# Side-chain replacements in a minibinder against a PadR-family regulator

The target was a bacterial PadR-family transcriptional regulator.

Target sequence: MPTTATQLGLLQGTLDVLVLKALSWGPQHGHAVARLIRSSTDGAFEVLDGSLYAALHRMEERGWVEAEWGLSDRGKRAKFYRLTASGRQQLRAEVSAWQKYAVAVGKMLGAVAQPA

Starting minibinder: SEYLNWLRRDFSEEEIEEAFREAARLLREISEQEFDEYIDELFDDGEHEKALAILFAYLVLKEEAEAAQ

Structure prediction before any mutation:
Amino acid sequence: MPTTATQLGLLQGTLDVLVLKALSWGPQHGHAVARLIRSSTDGAFEVLDGSLYAALHRMEERGWVEAEWGLSDRGKRAKFYRLTASGRQQLRAEVSAWQKYAVAVGKMLGAVAQPA
Amino acid sequence: SEYLNWLRRDFSEEEIEEAFREAARLLREISEQEFDEYIDELFDDGEHEKALAILFAYLVLKEEAEAAQ
Repeated sequence: MPTTATQLGLLQGTLDVLVLKALSWGPQHGHAVARLIRSSTDGAFEVLDGSLYAALHRMEERGWVEAEWGLSDRGKRAKFYRLTASGRQQLRAEVSAWQKYAVAVGKMLGAVAQPA
Repeated sequence: SEYLNWLRRDFSEEEIEEAFREAARLLREISEQEFDEYIDELFDDGEHEKALAILFAYLVLKEEAEAAQ
């Protein structure tokens, strides 16, 4: 069983990037986004529905995502989310920032001797 | 609570009342793990409106219970 403990401040920032990434693959209802994140990270992150929908709400307020009711594959109403142009720009910025962090951290952690 | 605002944006007063009745029952009667499974099953069955209404109502009630402690 995954732990249910969450450090919302740290997870919020990471969760936002993962939500944006999931939506870059196409519009999805919110619960499907949570499942995509869990499957794409091999369950490394527990994605709580409350945290997920709070993130979607913040992104909607910032204009990064839009929501509308539509029909699911089963013909029933579902709330779908999609990235806006602004959301795609934000995703690119966030991915770049994470890549810079990964390079910088990996450089120090991979160093065998104190650099000059 | 932001969950209450979402309920009022997307659902009628009657739907909200029904969601709170069901959420209160579930909070009393089943564990958090069983609740998560219940919500997952609703989504899997295509009941997205019902799942969202009950989920948000449940989260409002949990916030209120935690704030009272």

Every structure and outcome here was predicted by a model, not measured in an experiment.

Step 1. The replacements p.Asp10Glu + p.Phe43Val scored below the starting binder, which remained the parent sequence, the best design so far. Binder Asp10 had rested against target Trp69 and formed a salt bridge with target Lys79, while binder Phe43 lay against target His31. The variant could not be placed reliably on the target. The longer acid or the smaller hydrophobic side chain may each have spoiled the fit.

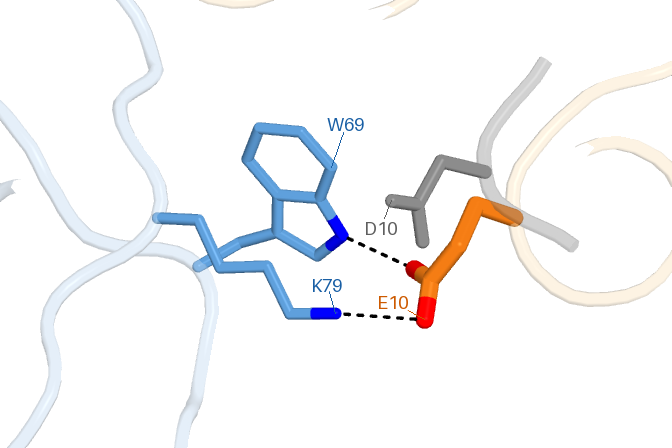
The replacement p.Asp10Glu, with the old side chain in gray, the new one in orange, and target Trp69 and Lys79 in blue. Each close-up shows one of several predicted models, with close polar atoms joined by dashes; the text follows the consensus of the predictions, so the two can differ.

Step 2. With p.Asp10Asn + p.Phe11Leu, computed binding went down, and no dependable complex emerged. Both original residues had touched target Trp69. Asparagine lacks the charge needed for a salt bridge to target Lys79, and leucine offers no aromatic ring, so either loss could have mattered.

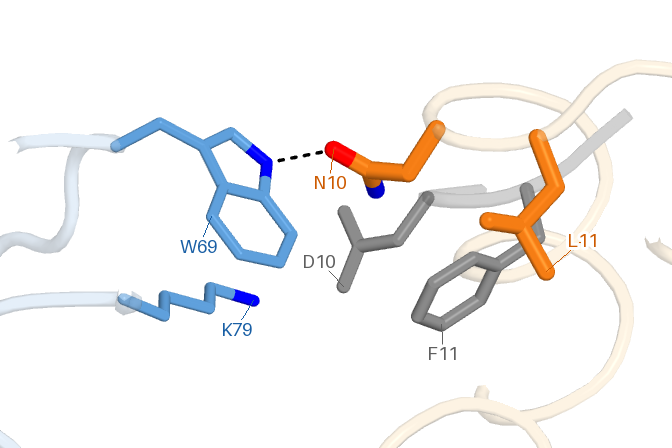
The pair p.Asp10Asn + p.Phe11Leu, with target Trp69 and Lys79.

Step 3. The combination p.Tyr3Asp + p.Asp45Ile + p.Leu52Phe scored below the parent sequence. Binder Tyr3 and Asp45 had made backbone-mediated hydrogen bonds with target Gly50 and Arg74, respectively, and binder Leu52 had sat against target Tyr53 and Lys79. A rigid ring may have fitted poorly there, but with three changes and an uncertain pose, the cause stayed open.

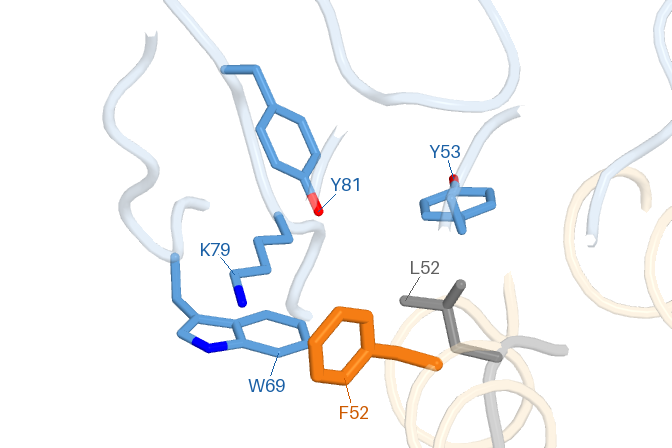
The replacement p.Leu52Phe, with target Tyr53, Trp69, Lys79 and Tyr81.

Step 4. After p.Asp10Trp + p.His48Asp, computed binding went down. Tryptophan removed the charge that had paired with target Lys79, and aspartate replaced a ring in the binder's fourth helix that had touched target His29 and Ala78. The modelled arrangement was too doubtful to show what either new residue did.

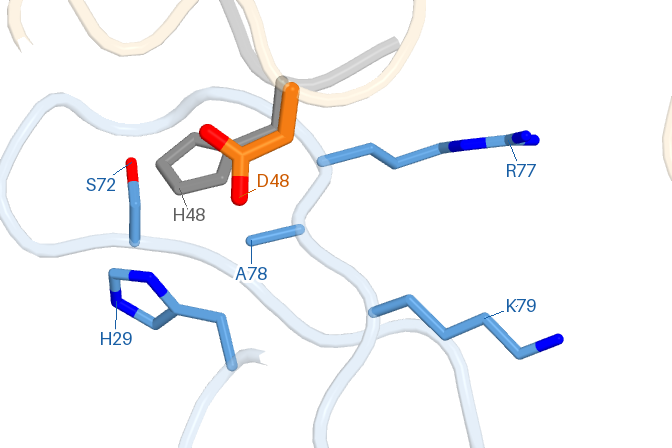
The replacement p.His48Asp, with target His29, Ser72, Arg77, Ala78 and Lys79.

Step 5. The pair p.Asp40His + p.Leu52Met scored far above the parent sequence and took its place. Binder Met52 kept leucine's contacts with target Tyr53 and Lys79 and also reached His57 and Trp69. Binder His40 only grazed the target, giving up aspartate's hydrogen bond to target His31. Elsewhere, binder Trp6 gained contact with target Arg58 and Glu61, including a hydrogen bond to the latter, while binder Asp44 lost its salt bridge to target Arg35. Flexible methionine plausibly settled better among the aromatic rings, though neither replacement was tested alone.

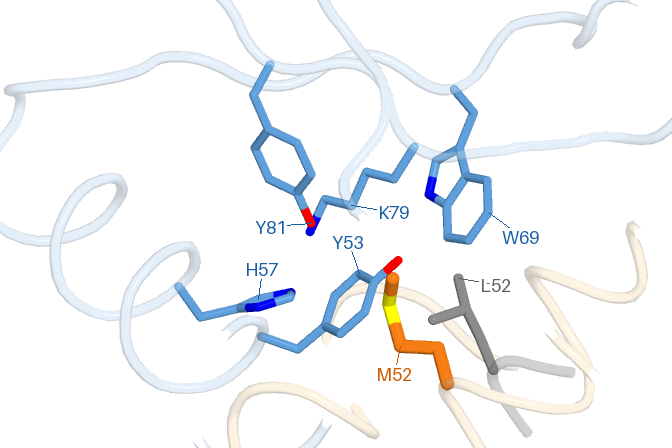
The replacement p.Leu52Met, with target Tyr53, His57, Trp69, Lys79 and Tyr81.

Step 6. On its own, p.Phe43Ala scored below the new parent sequence. Phe43, in the binder's third helix, had by now spanned target His31, Asp49 and Tyr53, whereas alanine reached only His31. Binder Met52 also lost contact with target Trp69, and binder Leu55 with target Asp49. Gains elsewhere, including a salt bridge from binder Glu15 to target Arg77, apparently did not make up for the thinner packing.

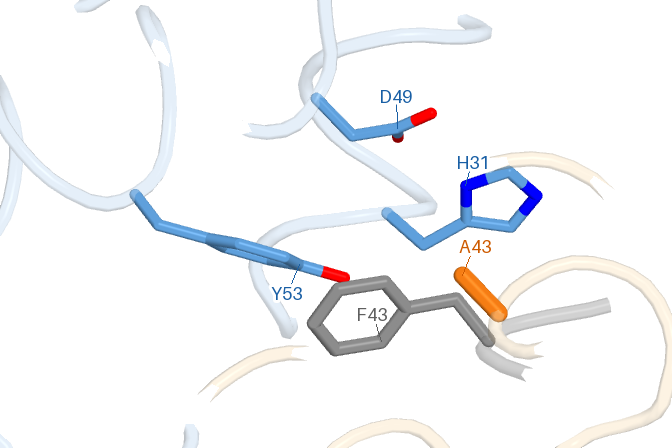
The replacement p.Phe43Ala, with target His31, Asp49 and Tyr53.

Step 7. With p.Phe43Tyr, computed binding went down sharply, and the binder had no convincing position on the target. Tyrosine adds only a hydroxyl to the ring. That suggested the space by target His31, Asp49 and Tyr53 had little tolerance for extra length or a buried polar group.

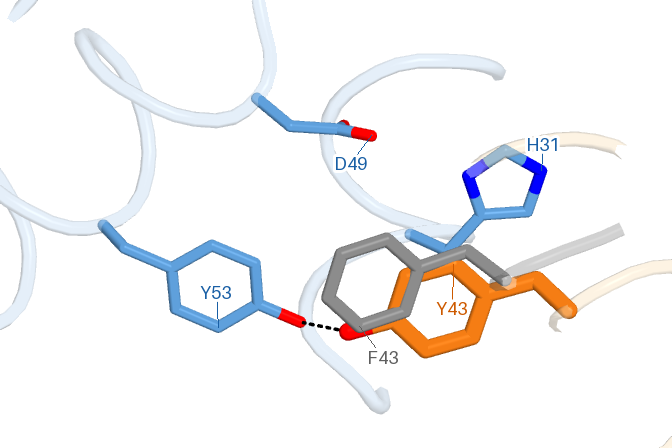
The replacement p.Phe43Tyr, with target His31, Asp49 and Tyr53.

Step 8. The variant p.Asp10Asn + p.Ile39Glu scored far below the parent sequence. Binder position 10 again lost the charge that paired with target Lys79, and binder Ile39, which had leaned on target Asp49, became an acid itself. Repulsion between those acids was a reasonable suspect, but there was no trustworthy structure to check it against.

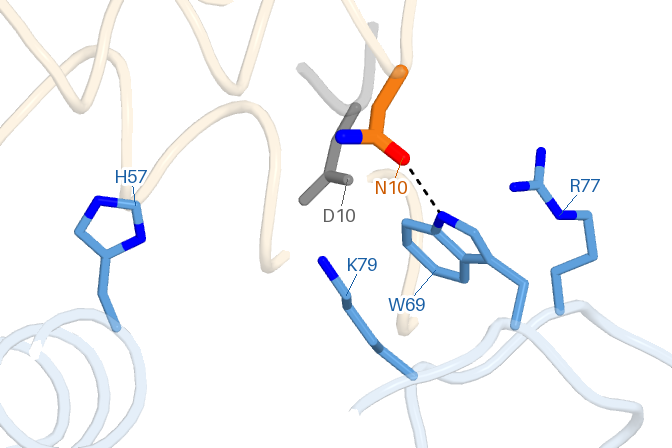
The replacement p.Asp10Asn, with target His57, Trp69, Arg77 and Lys79.

Step 9. Under p.Trp6Asp + p.Ile39Asn + p.Leu55Trp, computed binding went down steeply, leaving the pose unresolved. Binder Trp6 had covered Ala54, His57, Arg58 and Glu61 along a target helix, a surface too broad for aspartate. The other replacements made binder position 39 polar and added bulk where binder Leu55 had met target Asp49, Gly50 and Tyr53. Any of the three could have contributed.

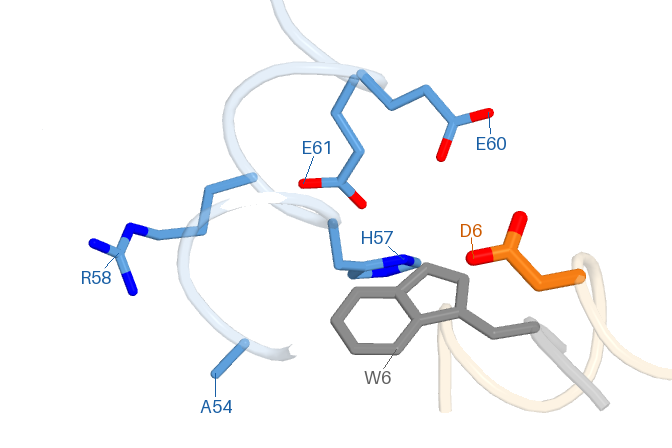
The replacement p.Trp6Asp, with target Ala54, His57, Arg58, Glu60 and Glu61.

Step 10. Together, p.Asp10Glu + p.Phe11Ile scored far below the parent sequence and gave no reliable complex. The binder still had an acid followed by a hydrophobic residue where its first helix ran into a loop. The patch around target Trp69 and Lys79 therefore seemed to depend on side-chain length or shape as well as chemical class.

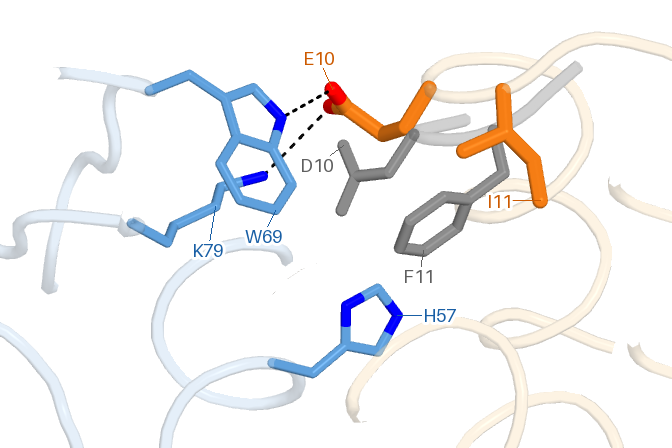
The pair p.Asp10Glu + p.Phe11Ile, with target His57, Trp69 and Lys79.

Step 11. With p.Phe11Trp + p.Phe43Ile + p.Leu59Ile, computed binding went down by a wide margin, and the binder's placement became uncertain. A larger ring may have crowded target Trp69, or isoleucine, which branches next to the backbone, may have fitted badly against target His31, Asp49 and Tyr53. Binder Leu59 had only brushed target Gly50, but its replacement could not be cleared either.

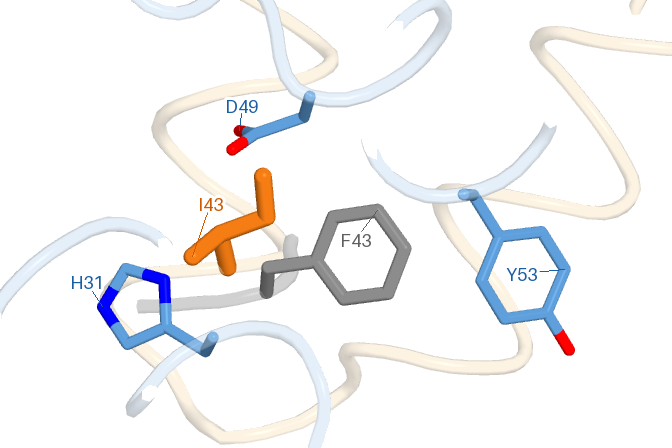
The replacement p.Phe43Ile, with target His31, Asp49 and Tyr53.

Step 12. The single replacement p.Asn5Arg scored above the parent sequence and was carried forward. Asn5, in the binder's first helix, had made no lasting contact, whereas the long, positive arginine formed a salt bridge with target Glu61. A close approach between that acid and binder Glu2 disappeared, and binder Asp44 regained its bridge to target Arg35. Better charge matching was the likely benefit.

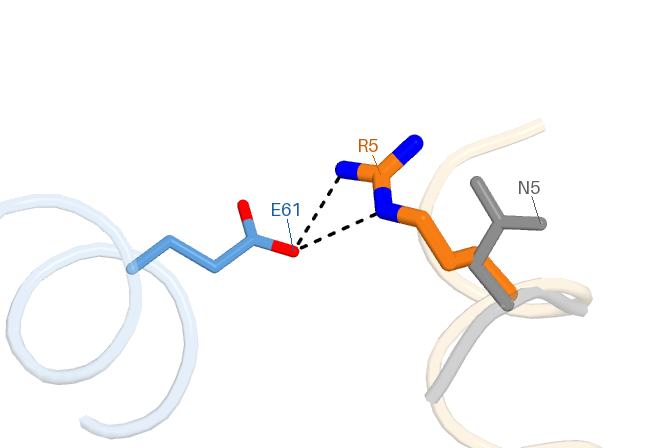
The replacement p.Asn5Arg, with target Glu61.

Step 13. After p.Trp6Lys, computed binding went down heavily, with no credible docking. Lysine could in principle have paired with target Glu61, to which the tryptophan had donated a hydrogen bond. Its narrow chain, however, probably could not stand in for a broad ring lying across target Ala54, His57 and Arg58.

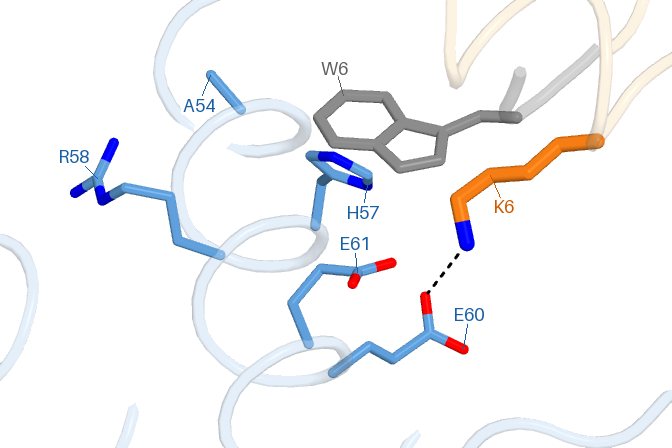
The replacement p.Trp6Lys, with target Ala54, His57, Arg58, Glu60 and Glu61.

Step 14. The design carrying p.Asp45Pro scored below the parent sequence. Binder Asp45 had made a backbone hydrogen bond with target Arg74, which proline only skimmed, and neighbouring binder Asp44 lost its salt bridge to target Arg35. Proline restricts the backbone and has no amide hydrogen, so it may have distorted the end of the third helix.

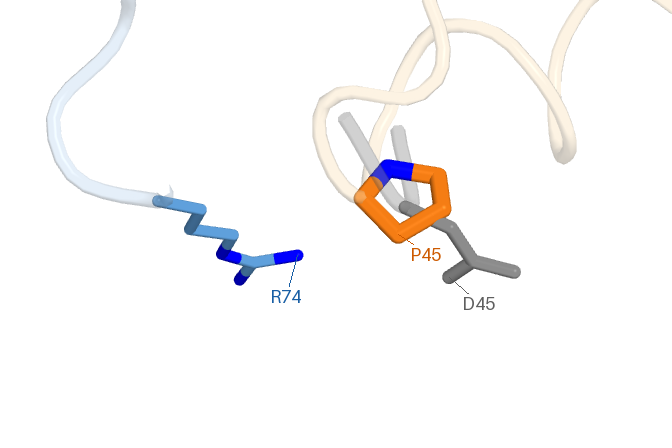
The replacement p.Asp45Pro, with target Arg74.

Step 15. With p.Phe43Leu + p.Glu47Phe, computed binding went up, and both replacements entered the parent sequence. Binder Leu43 kept the contacts with target His31, Asp49 and Tyr53, so these did not require an aromatic ring. In the adjoining loop, binder Phe47 packed against target Lys76 in place of a salt bridge, plausibly using the lysine's hydrocarbon stem. Binder Leu55 lost touch with target Asp49. The gain could not be assigned to either replacement alone.

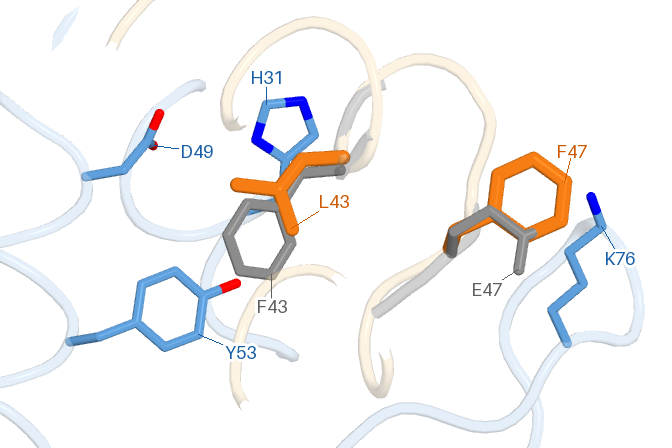
The pair p.Phe43Leu + p.Glu47Phe, with target His31, Asp49, Tyr53 and Lys76.

Step 16. The replacement p.Trp6Leu scored far below the parent sequence and yielded no well-defined complex. Leucine kept the position hydrophobic, but it is smaller than tryptophan and its side chain cannot hydrogen-bond to target Glu61. Alongside the lysine result, this suggested that the target helix favored tryptophan's combination of a flat face and a hydrogen-bond donor.

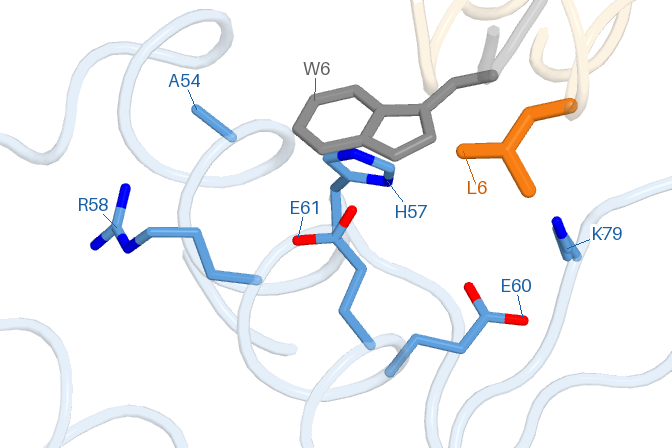
The replacement p.Trp6Leu, with target Ala54, His57, Arg58, Glu60, Glu61 and Lys79.

Step 17. Following p.Asp44Glu, computed binding was essentially unchanged, and the parent sequence stayed as it was. Binder Glu44 preserved the hydrogen bond to target His31 and the backbone hydrogen bond with target Arg74, but lacked the salt bridge to target Arg35. In this setting, that bridge appeared dispensable.

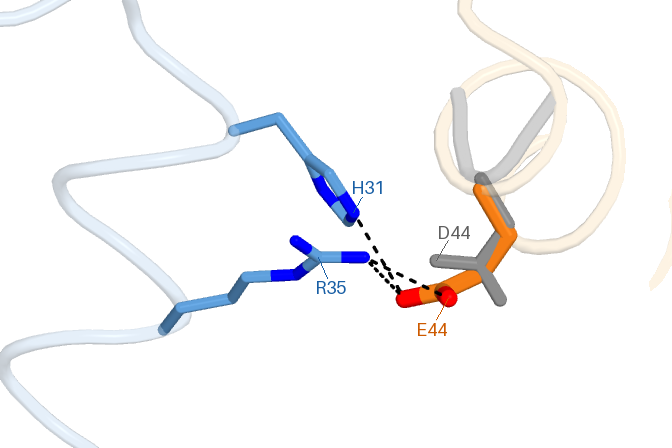
The replacement p.Asp44Glu, with target His31 and Arg35.

Step 18. The set p.Arg5Glu + p.Asp44Glu + p.His48Asp scored below the parent sequence. At binder position 5, the salt bridge with target Glu61 gave way to two neighbouring negative charges. Binder Asp48 still touched target Ala78 and traded packing against target His29 for a hydrogen bond, while binder Asp45 lost a backbone hydrogen bond with target Lys76. Binder Glu44 behaved as it had alone, so the charge reversal, the loss of histidine or both were the likelier causes.

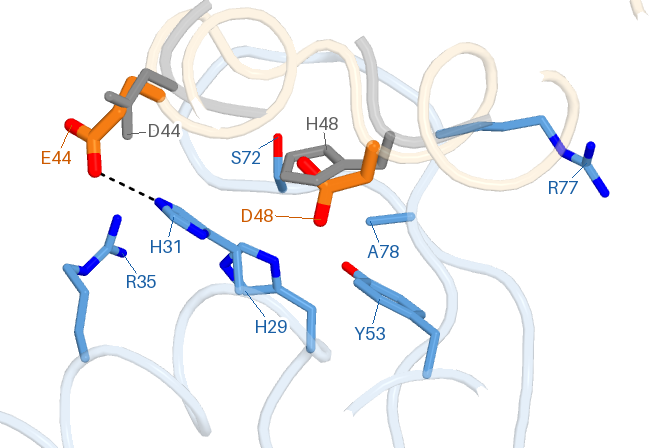
The replacements p.Asp44Glu + p.His48Asp, with target residues including His29, His31, Arg35 and Ala78.

Step 19. With p.Leu27Phe + p.Asp36Glu + p.Asp44Glu, computed binding went up, and all three were kept. Binder position 27, in the second helix, had no persistent target contact before or after, and position 36 still only grazed target Leu48 and Asp49. This time binder Glu44 held the salt bridge to target Arg35 along with both hydrogen bonds. Binder Asp10 gained a hydrogen bond to target His57, and binder His48 and Leu55 gained packing against target His31 and Asp49, respectively. A subtle shift of the helices was possible, but contacts at the replaced positions did not explain the gain.

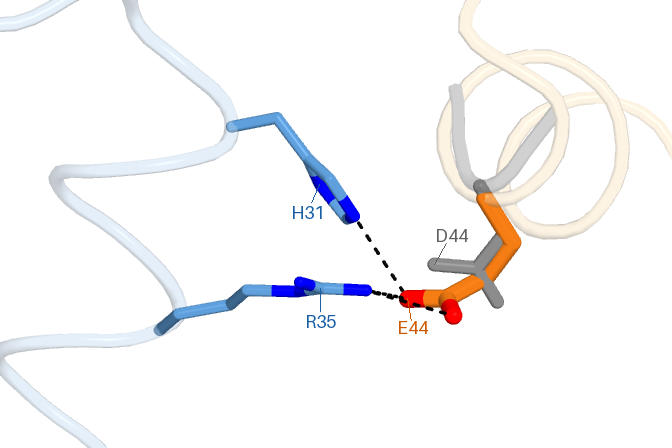
The replacement p.Asp44Glu, shown with target His31 and Arg35.

The design from step 19 was the best overall and scored far above the start, with a confidently predicted interface. It carried p.Asn5Arg + p.Leu27Phe + p.Asp36Glu + p.Asp40His + p.Phe43Leu + p.Asp44Glu + p.Glu47Phe + p.Leu52Met.

Final sequence: SEYLRWLRRDFSEEEIEEAFREAARLFREISEQEFEEYIHELLEDGFHEKAMAILFAYLVLKEEAEAAQ

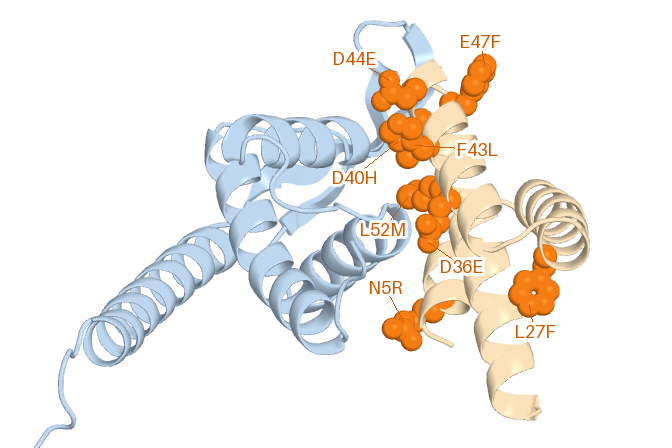
The whole final complex, with the target in pale blue, the binder in pale orange and side chains that differ from the start as orange spheres.

The predictions favored a closely fitted hydrophobic centre. Binder Trp6 had the clearest support, lying across the target helix from Ala54 to Glu61. Binder Met52, Leu55 and Phe56 gathered around target Tyr53, with Met52 also joining binder Phe11 against target Trp69. Binder position 43 did best with leucine or phenylalanine spanning target His31, Asp49 and Tyr53, while binder Ile39 and Phe47 extended the packing to target Asp49 and Lys76.

Around that centre, the predictions favored complementary charges. Binder Arg5 and Arg9 paired with target Glu61 and Glu60, and binder Glu2, Asp10, Glu44 and Glu49 paired with target Arg58, Lys79, Arg35 and Arg77. Of these, only Arg5 was isolated as an improvement, and either acid served at position 44. Every variant that replaced Asp10 scored below its parent sequence, although each carried another change too.

The clearest things to avoid in the binder were lysine or leucine at position 6, alanine or tyrosine at 43, and proline at 45. Combined replacements also argued, less directly, against an acid at 5, a polar residue at 39, valine or isoleucine at 43, and disturbing the Asp10 and Phe11 pair.